# Side-chain requirements of a minibinder for a MutT/NUDIX family protein

The chosen site on this MutT/NUDIX family protein poses a problem of mixed chemistry. Its strands present aromatic and aliphatic side chains beside charged ones, and the flanking loops are largely polar. A binder must cover the nonpolar surface while accommodating groups that would otherwise interact with water.

Target sequence: MTSKNRAALIIIDDSKILLVHRFKNGEEYYVFPGGGIEEGESVEDAATREAKEETGLDVTISKKIWENKNNDRIEYYFLVDKFSGELATEIGGPEQKTQSADNVYRLEWVVIDKIKDLKLLPEEIKLKLLKNYQSGSLV

Starting design: QRYRFRIPLTESQYTFVEALLDYARAQGYRPADRDELYRALQRRLGPDYTEAQLRDFVDELDAILRAQ

Backbone model:
């Protein structure tokens, strides 16, 4: 259960973006790392906490660059300025943790030029990412 | 680092198997869970491999998980 708003992260290293590669009920797709915003928590604090929980990375947020309304919640997307630490290669935080053998995932660094060929959700944010990356607006 | 599985997997299939192993570890894998692993392999890999190949593969995954 949760109708919590979400904080998601845009973490770029060189020409690659960190994504969650998910296999759910016969579907294969990618999503941005992130999770629910807790009661009493600022959206920026949620982003920093979710980055640590989901990816193992300590991040410095540059700015909130996009919002997306998803049914009854708002999803906030944060551009990461810097990060440090070791990427968690296994299960991340609770919200990305699998619930069954039919719902599993892994973190992946994905070449941004290749995301046009991937099922990356939400589609609107994928398109914004491609546009702003190609124009250099994300530096 | 990267597993060297006994059957050839595409990159997507390899990622799926890694994700499945992570799931099994996170829930505290037990030998009784082998059937769940096998069914997951059949659903995802069944079009590309025979039942005999998948039975051998789940035995390989079971051995990997039990070695922890």
């Amino acid at each position: 259960m949760t109708s919590k708003n979400r904080a998601a992260l845009i973490i770029i290293d060189d020409s690659k973006i960190l994504l969650v590669h998910r296999f759910k009920n016969g579907e294969e797709y990618y999503v941005f790392p992130g999770g629910g915003i807790e009661e009493g928590e600022s959206v920026e604090d949620a982003a920093t906490r979710e980055a640590k929980e989901e990816t193992g990375l300590d991040v410095t947020i540059s700015k909130k660059i996009w919002e997306n309304k998803n049914n009854d919640r708002i999803e906030y997307y944060f551009l990461v300025d810097k990060f440090s630490g070791e990427l968690a290669t296994e299960i991340g935080g609770p919200e990305q943790k699998t619930q069954s053998a039919d719902n599993v995932y892994r973190l992946e660094w994905v070449v941004i030029d290749k995301i046009k060929d991937l099922k990356l959700l939400p589609e609107e944010i994928k398109l914004k990412l491609l546009k702003n990356y190609q124009s250099g607006s994300l530096v | 680092q990267r597993y060297r599985f006994r059957i050839p997997l595409t990159e997507s299939q390899y990622t799926f198997v890694e994700a499945l192993l992570d799931y099994a570890r996170a829930q505290g894998y037990r030998p009784a869970d082998r059937d769940e692993l096998y069914r997951a392999l059949q659903r995802r890999l069944g079009p590309d491999y025979t039942e005999a190949q998948l039975r051998d593969f789940v035995d390989e995954l079971d051995a990997i998980l039990r070695a922890q």

The 68-residue binder meets the site with its first two helices. Structures and outcomes are computed rather than measured, with each effect reflecting how a prediction model scores the interface. Every variant is compared with the running best, initially the starting design.

## 1. F to I at position 16

In the binder's first helix, F16 rests against target F23 and V104. With isoleucine, the modelled interaction becomes much weaker, and no reliable binding arrangement emerges. Both residues are hydrophobic, so the likely problem is shape: a branched chain cannot reproduce the flat face of a ring.

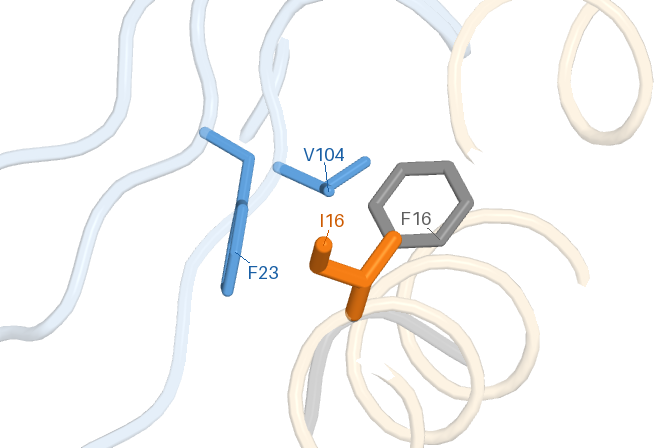
F to I at position 16, overlaid on the earlier pose near target F23 and V104, with the old side chain gray, the new one orange and target residues blue. Here and below, any dashes link polar atoms that lie close in one sampled model; a bond that most other predictions lack is treated as absent in the text.

## 2. A to V at position 40

A40, in the binder's second helix, only grazes target A101. The valine variant ranks far worse and cannot be placed with confidence. The helix may pass too close to this target loop to admit additional methyl groups.

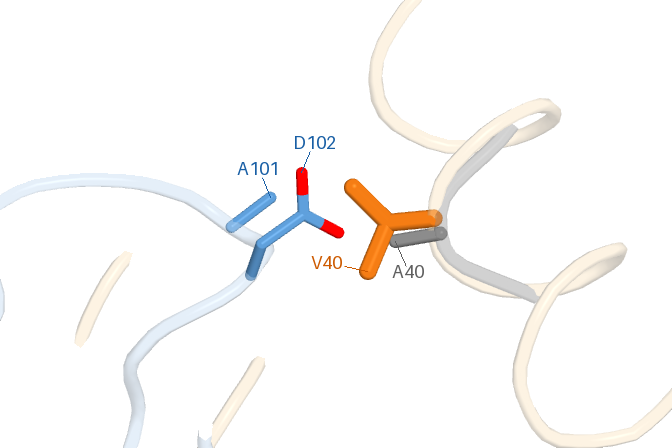
A to V at position 40, overlaid on the earlier pose near target A101 and D102.

## 3. R to L at position 44

One turn further along, binder R44 lies against target F23. Leucine comes out behind in the prediction, leaving the docking uncertain. It lacks arginine's reach and positive charge, both of which may suit an area bordered by the target's acidic E27 and E28.

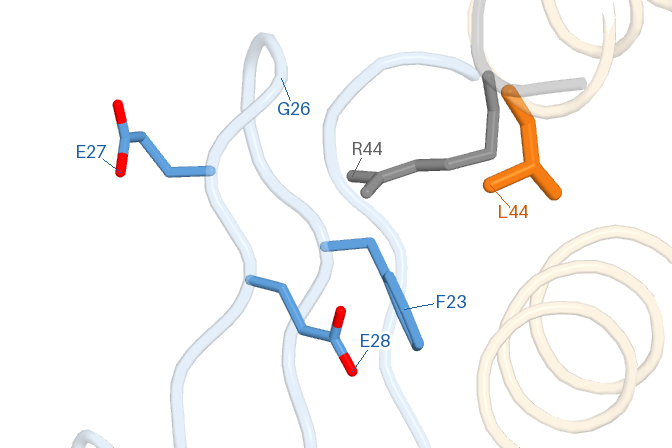
R to L at position 44, overlaid on the earlier pose near target F23, E27 and E28.

## 4. D to N at position 22

D22, on the binder's first helix, touches target E90 and forms a salt bridge with R106. The substitution is predicted to destabilize the complex severely, and no dependable pose remains. Asparagine is almost the same size but neutral, which points to the lost charge pair as the cause.

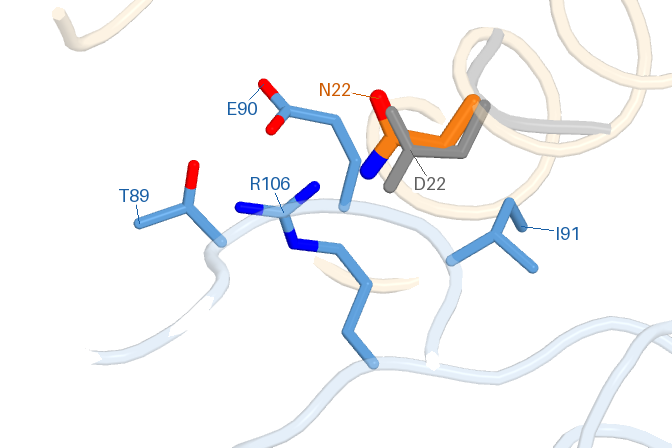
D to N at position 22, overlaid on the earlier pose near target E90 and R106.

## 5. L to I at position 20

Binder L20 contacts target A101 from the first helix. Its isomer ranks about the same and is not carried forward. I20 touches both A101 and V104, while binder R44 picks up a contact with target E28. Either aliphatic shape seems adequate, and extra contacts evidently need not improve a design.

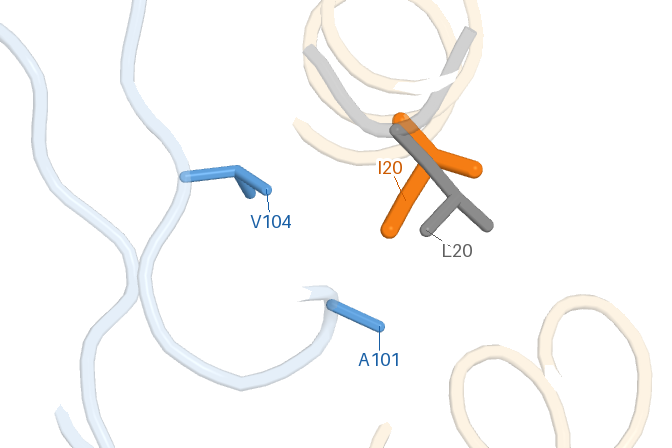
L to I at position 20, with target A101 and V104.

## 6. E to Q at position 36

From the second helix, binder E36 leans on target A101. Glutamine is far inferior by the score, and the binder's placement becomes unreliable. A contact with alanine does not explain a need for negative charge; the carboxylate might instead support the binder's own structure.

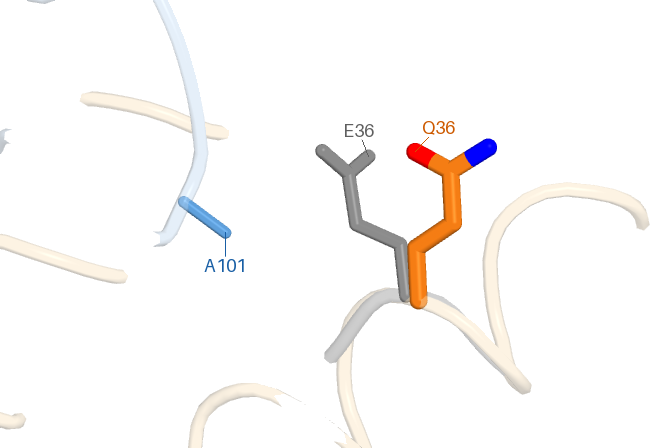
E to Q at position 36, overlaid on the earlier pose near target A101.

## 7. S to M at position 12

Early in the first helix, binder S12 makes a hydrogen bond to target E28. The methionine variant ranks worse, without a well-defined pose. It probably suffers from losing the hydroxyl and putting a longer, nonpolar chain beside a carboxylate.

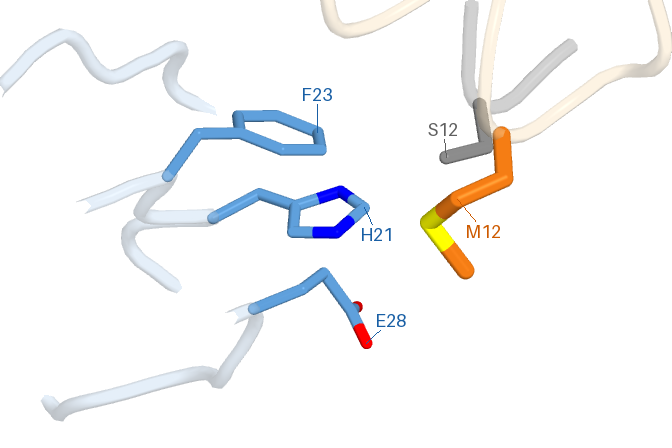
S to M at position 12, with target H21, F23 and E28.

## 8. Y to V at position 23

Y23 of the binder's first helix spreads over target S100, A101 and V104. The modelled interaction gets weaker with valine, and its geometry is uncertain. Valine is presumably too short to span the loop and adjoining strand as the ring does.

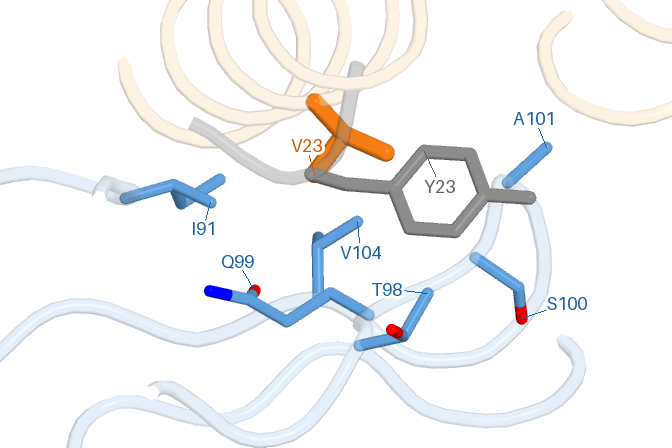
Y to V at position 23, with target S100, A101 and V104.

## 9. A to S at position 19

Binder A19 sits midway along the first helix, facing V104, Y105 and R106 on a target strand. Serine falls far behind in the prediction, and the model cannot settle on a complex. The size change is small, suggesting that the cost lies in burying a hydroxyl without a good partner.

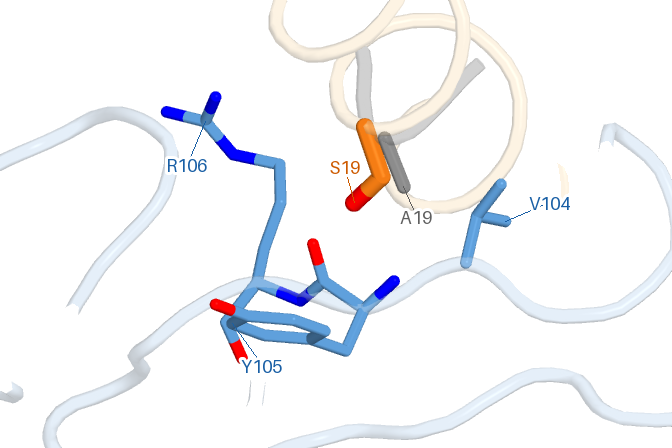
A to S at position 19, overlaid on the earlier pose near target V104, Y105 and R106.

## 10. L to K at position 20

Lysine replaces the binder leucine that adjoins target A101. This variant ranks much worse and yields no trustworthy pose. Since isoleucine is tolerated, the likely difficulty is a charged group against the nonpolar surface of target A101 and V104.

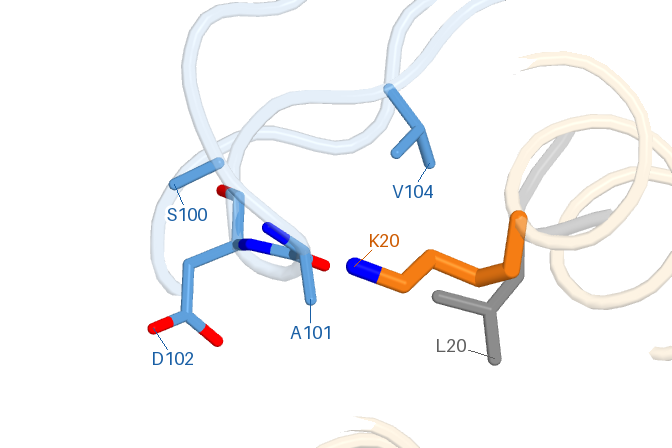
L to K at position 20, overlaid on the earlier pose near target A101, D102 and V104.

## 11. A to F at position 19

A benzyl group replaces the methyl of binder A19, which contacts target V104, Y105 and R106. The modelled interaction becomes much stronger, and this variant is the new running best.

F19 keeps those partners and also reaches target H21 and F23, apparently filling space that alanine leaves empty. The surrounding interface adjusts. Binder T15 loses contact with target H21 and R106, while binder R43 meets target N25 and G26, and binder R44 forms a hydrogen bond to the G26 backbone. The gain may reflect both the ring's packing and this repositioning.

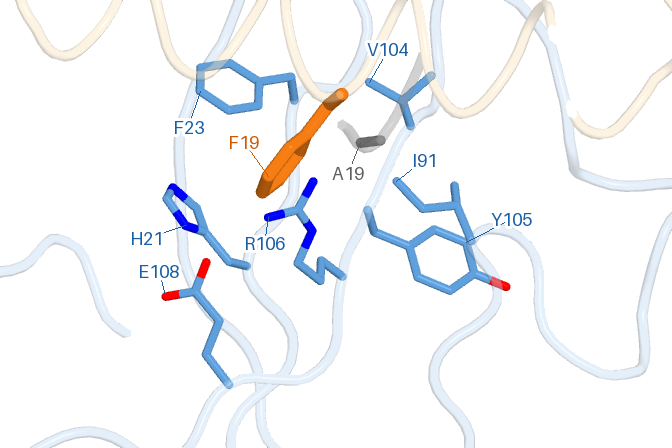
A to F at position 19, with target H21, F23, V104, Y105 and R106.

## 12. P to Q at position 8

P8 lies in a binder loop and has no persistent contact with the target. The prediction is essentially unchanged with glutamine, so proline stays. Q8 likewise finds no regular partner, consistent with a position outside the interface.

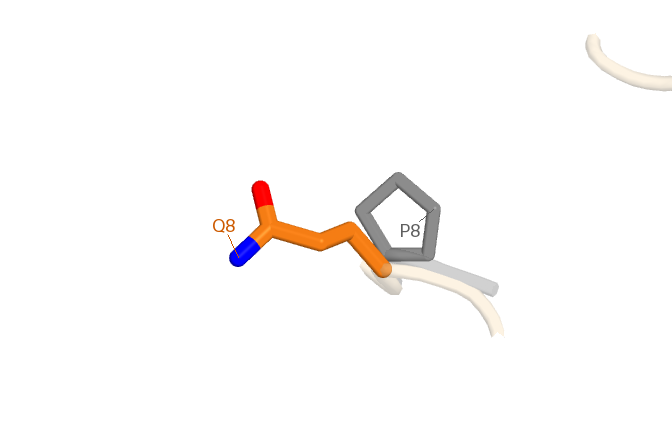
P to Q at position 8, with no target residue close enough to be drawn.

## 13. F to T at position 19

Binder F19 now bridges target H21, F23 and the V104 to R106 stretch. Threonine is predicted to destabilize the complex greatly, and the pose loses its definition. It probably gives up the ring's coverage while introducing, like serine, a poorly accommodated hydroxyl.

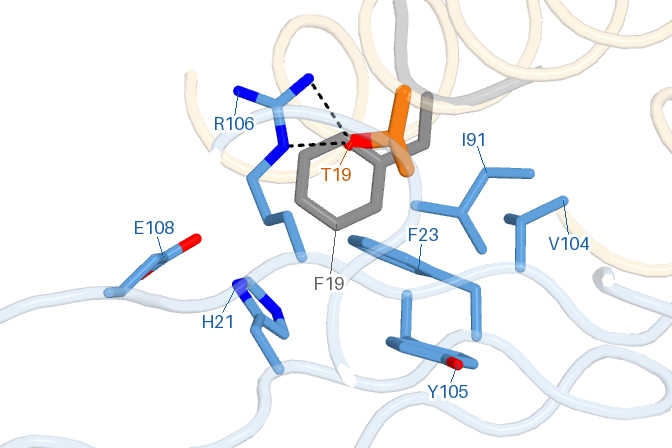
F to T at position 19, with target H21, F23, V104, Y105 and R106.

## 14. D to W at position 22

In the running best, binder D22 retains its salt bridge with target R106. Tryptophan is inferior by the score. W22 does lie against R106, but that packing appears not to replace the charge pair. Both neutral residues tried here thus trail aspartate.

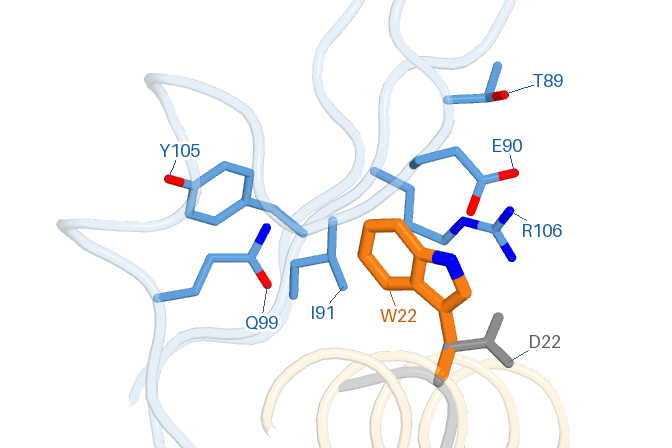
D to W at position 22, with target E90, I91 and R106.

## 15. A to Y at position 24

A24, on the binder's first helix, makes no lasting target contact. The tyrosine variant comes out ahead in the prediction and becomes the running best, retaining F19. Y24 merely brushes target A101, too little to explain the gain. An effect on the packing of the binder's own helices is possible.

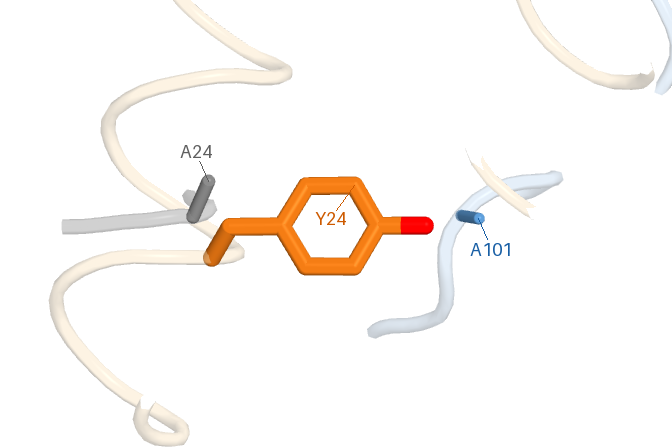
A to Y at position 24, with target A101.

## 16. A to K at position 40

Binder A40 now sits directly against target A101. With lysine the modelled interaction is far weaker, and no convincing arrangement is found. Although target D102 offers an opposite charge nearby, this result and that for valine both suggest room for only a small side chain.

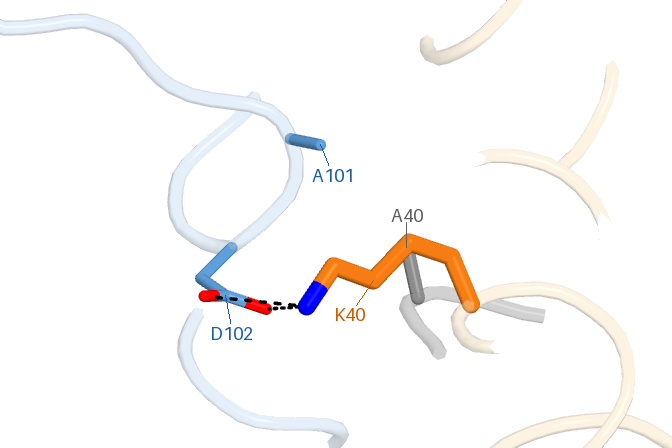
A to K at position 40, with target A101 and D102.

## 17. F to H at position 16

Binder F16 still contacts target F23 and V104. Histidine is superior by the score, joining F19 and Y24 in the running best. H16 keeps the F23 contact but releases V104, which binder L20 now touches. Unlike isoleucine, histidine preserves a flat ring, and its smaller size may allow neighbouring residues to fit better.

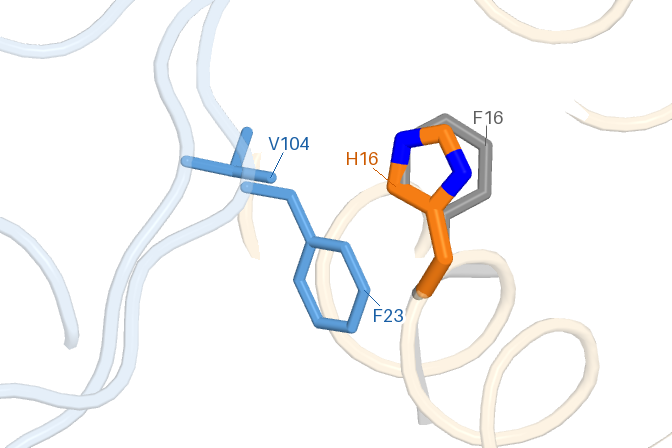
F to H at position 16, with target F23 and V104.

## 18. Y to K at position 23

Binder Y23 at this stage covers target Q99, S100, A101 and V104. Lysine ranks far worse, with the binder's position left unresolved. It has the length that valine lacks, yet neither has a broad ring, which seems to be what this surface needs.

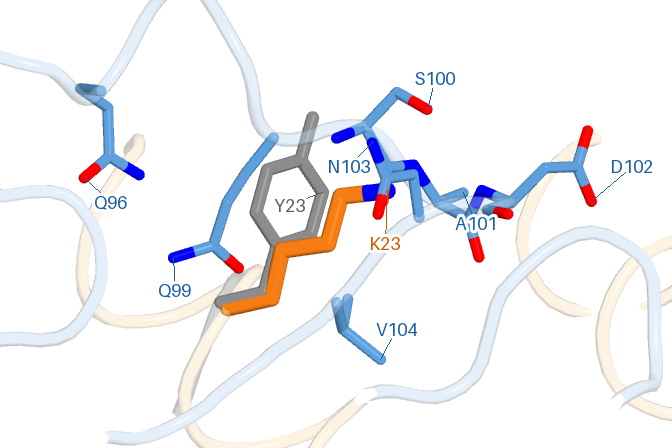
Y to K at position 23, overlaid on the earlier pose near target Q99, S100, A101 and V104.

## 19. F to H at position 19

Histidine replaces the binder phenylalanine that contacts target H21, F23, V104, Y105 and R106. The variant comes out far behind in the prediction. H19 forms a hydrogen bond to the H21 backbone and keeps the other partners, so the contacts alone do not account for the loss. As with serine and threonine, burying polar atoms here probably costs more than it returns.

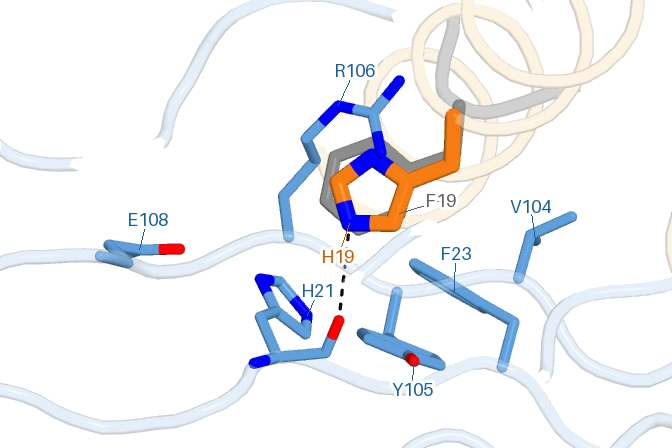
F to H at position 19, with target H21, F23, V104, Y105 and R106.

## What the target wants from a binder

The best design overall is variant 17, which carries A to F at position 19, A to Y at position 24 and F to H at position 16. It ranks far better than the start, and its interface is predicted with confidence.

Final design: QRYRFRIPLTESQYTHVEFLLDYYRAQGYRPADRDELYRALQRRLGPDYTEAQLRDFVDELDAILRAQ

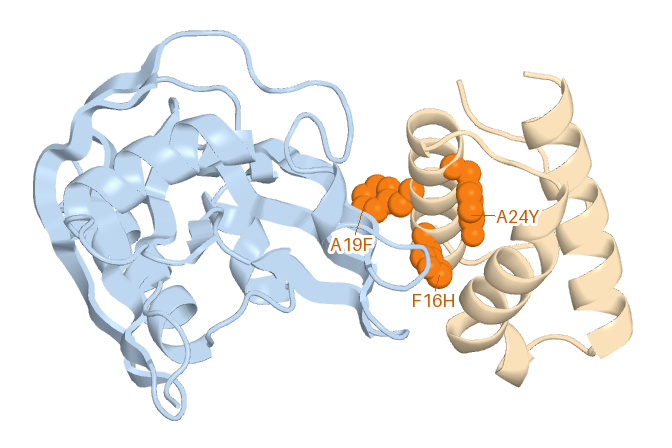
The final complex, with the target pale blue, the binder pale orange and the side chains that differ from the start as orange spheres.

The predictions favor an interface centred on rings from the binder's first helix. Position 19 does best with phenylalanine, which spans target H21, F23 and V104 to R106. Position 16 suits a flat ring against target F23, preferably histidine, and position 23 suits tyrosine across target Q99 to A101 and V104. Leucine or isoleucine serves at position 20, while tyrosine at position 24 helps for reasons that remain unclear.

Around this centre, the predictions favor binder S12 for its hydrogen bond to target E28 and binder D22 for its salt bridge to target R106. On the second helix they favor E36 and a small A40 beside target A101, together with R44, which in the final model bonds to the target's G26 backbone and pairs with E28. Binder R43 pairs with target D102, although no variant tests it.

The changes to avoid, according to the model, are polar side chains at position 19, lysine at 20, loss of the ring at 16 or 23, added bulk at 40, loss of the hydroxyl at 12, and removal of the charge at 22, 36 or 44.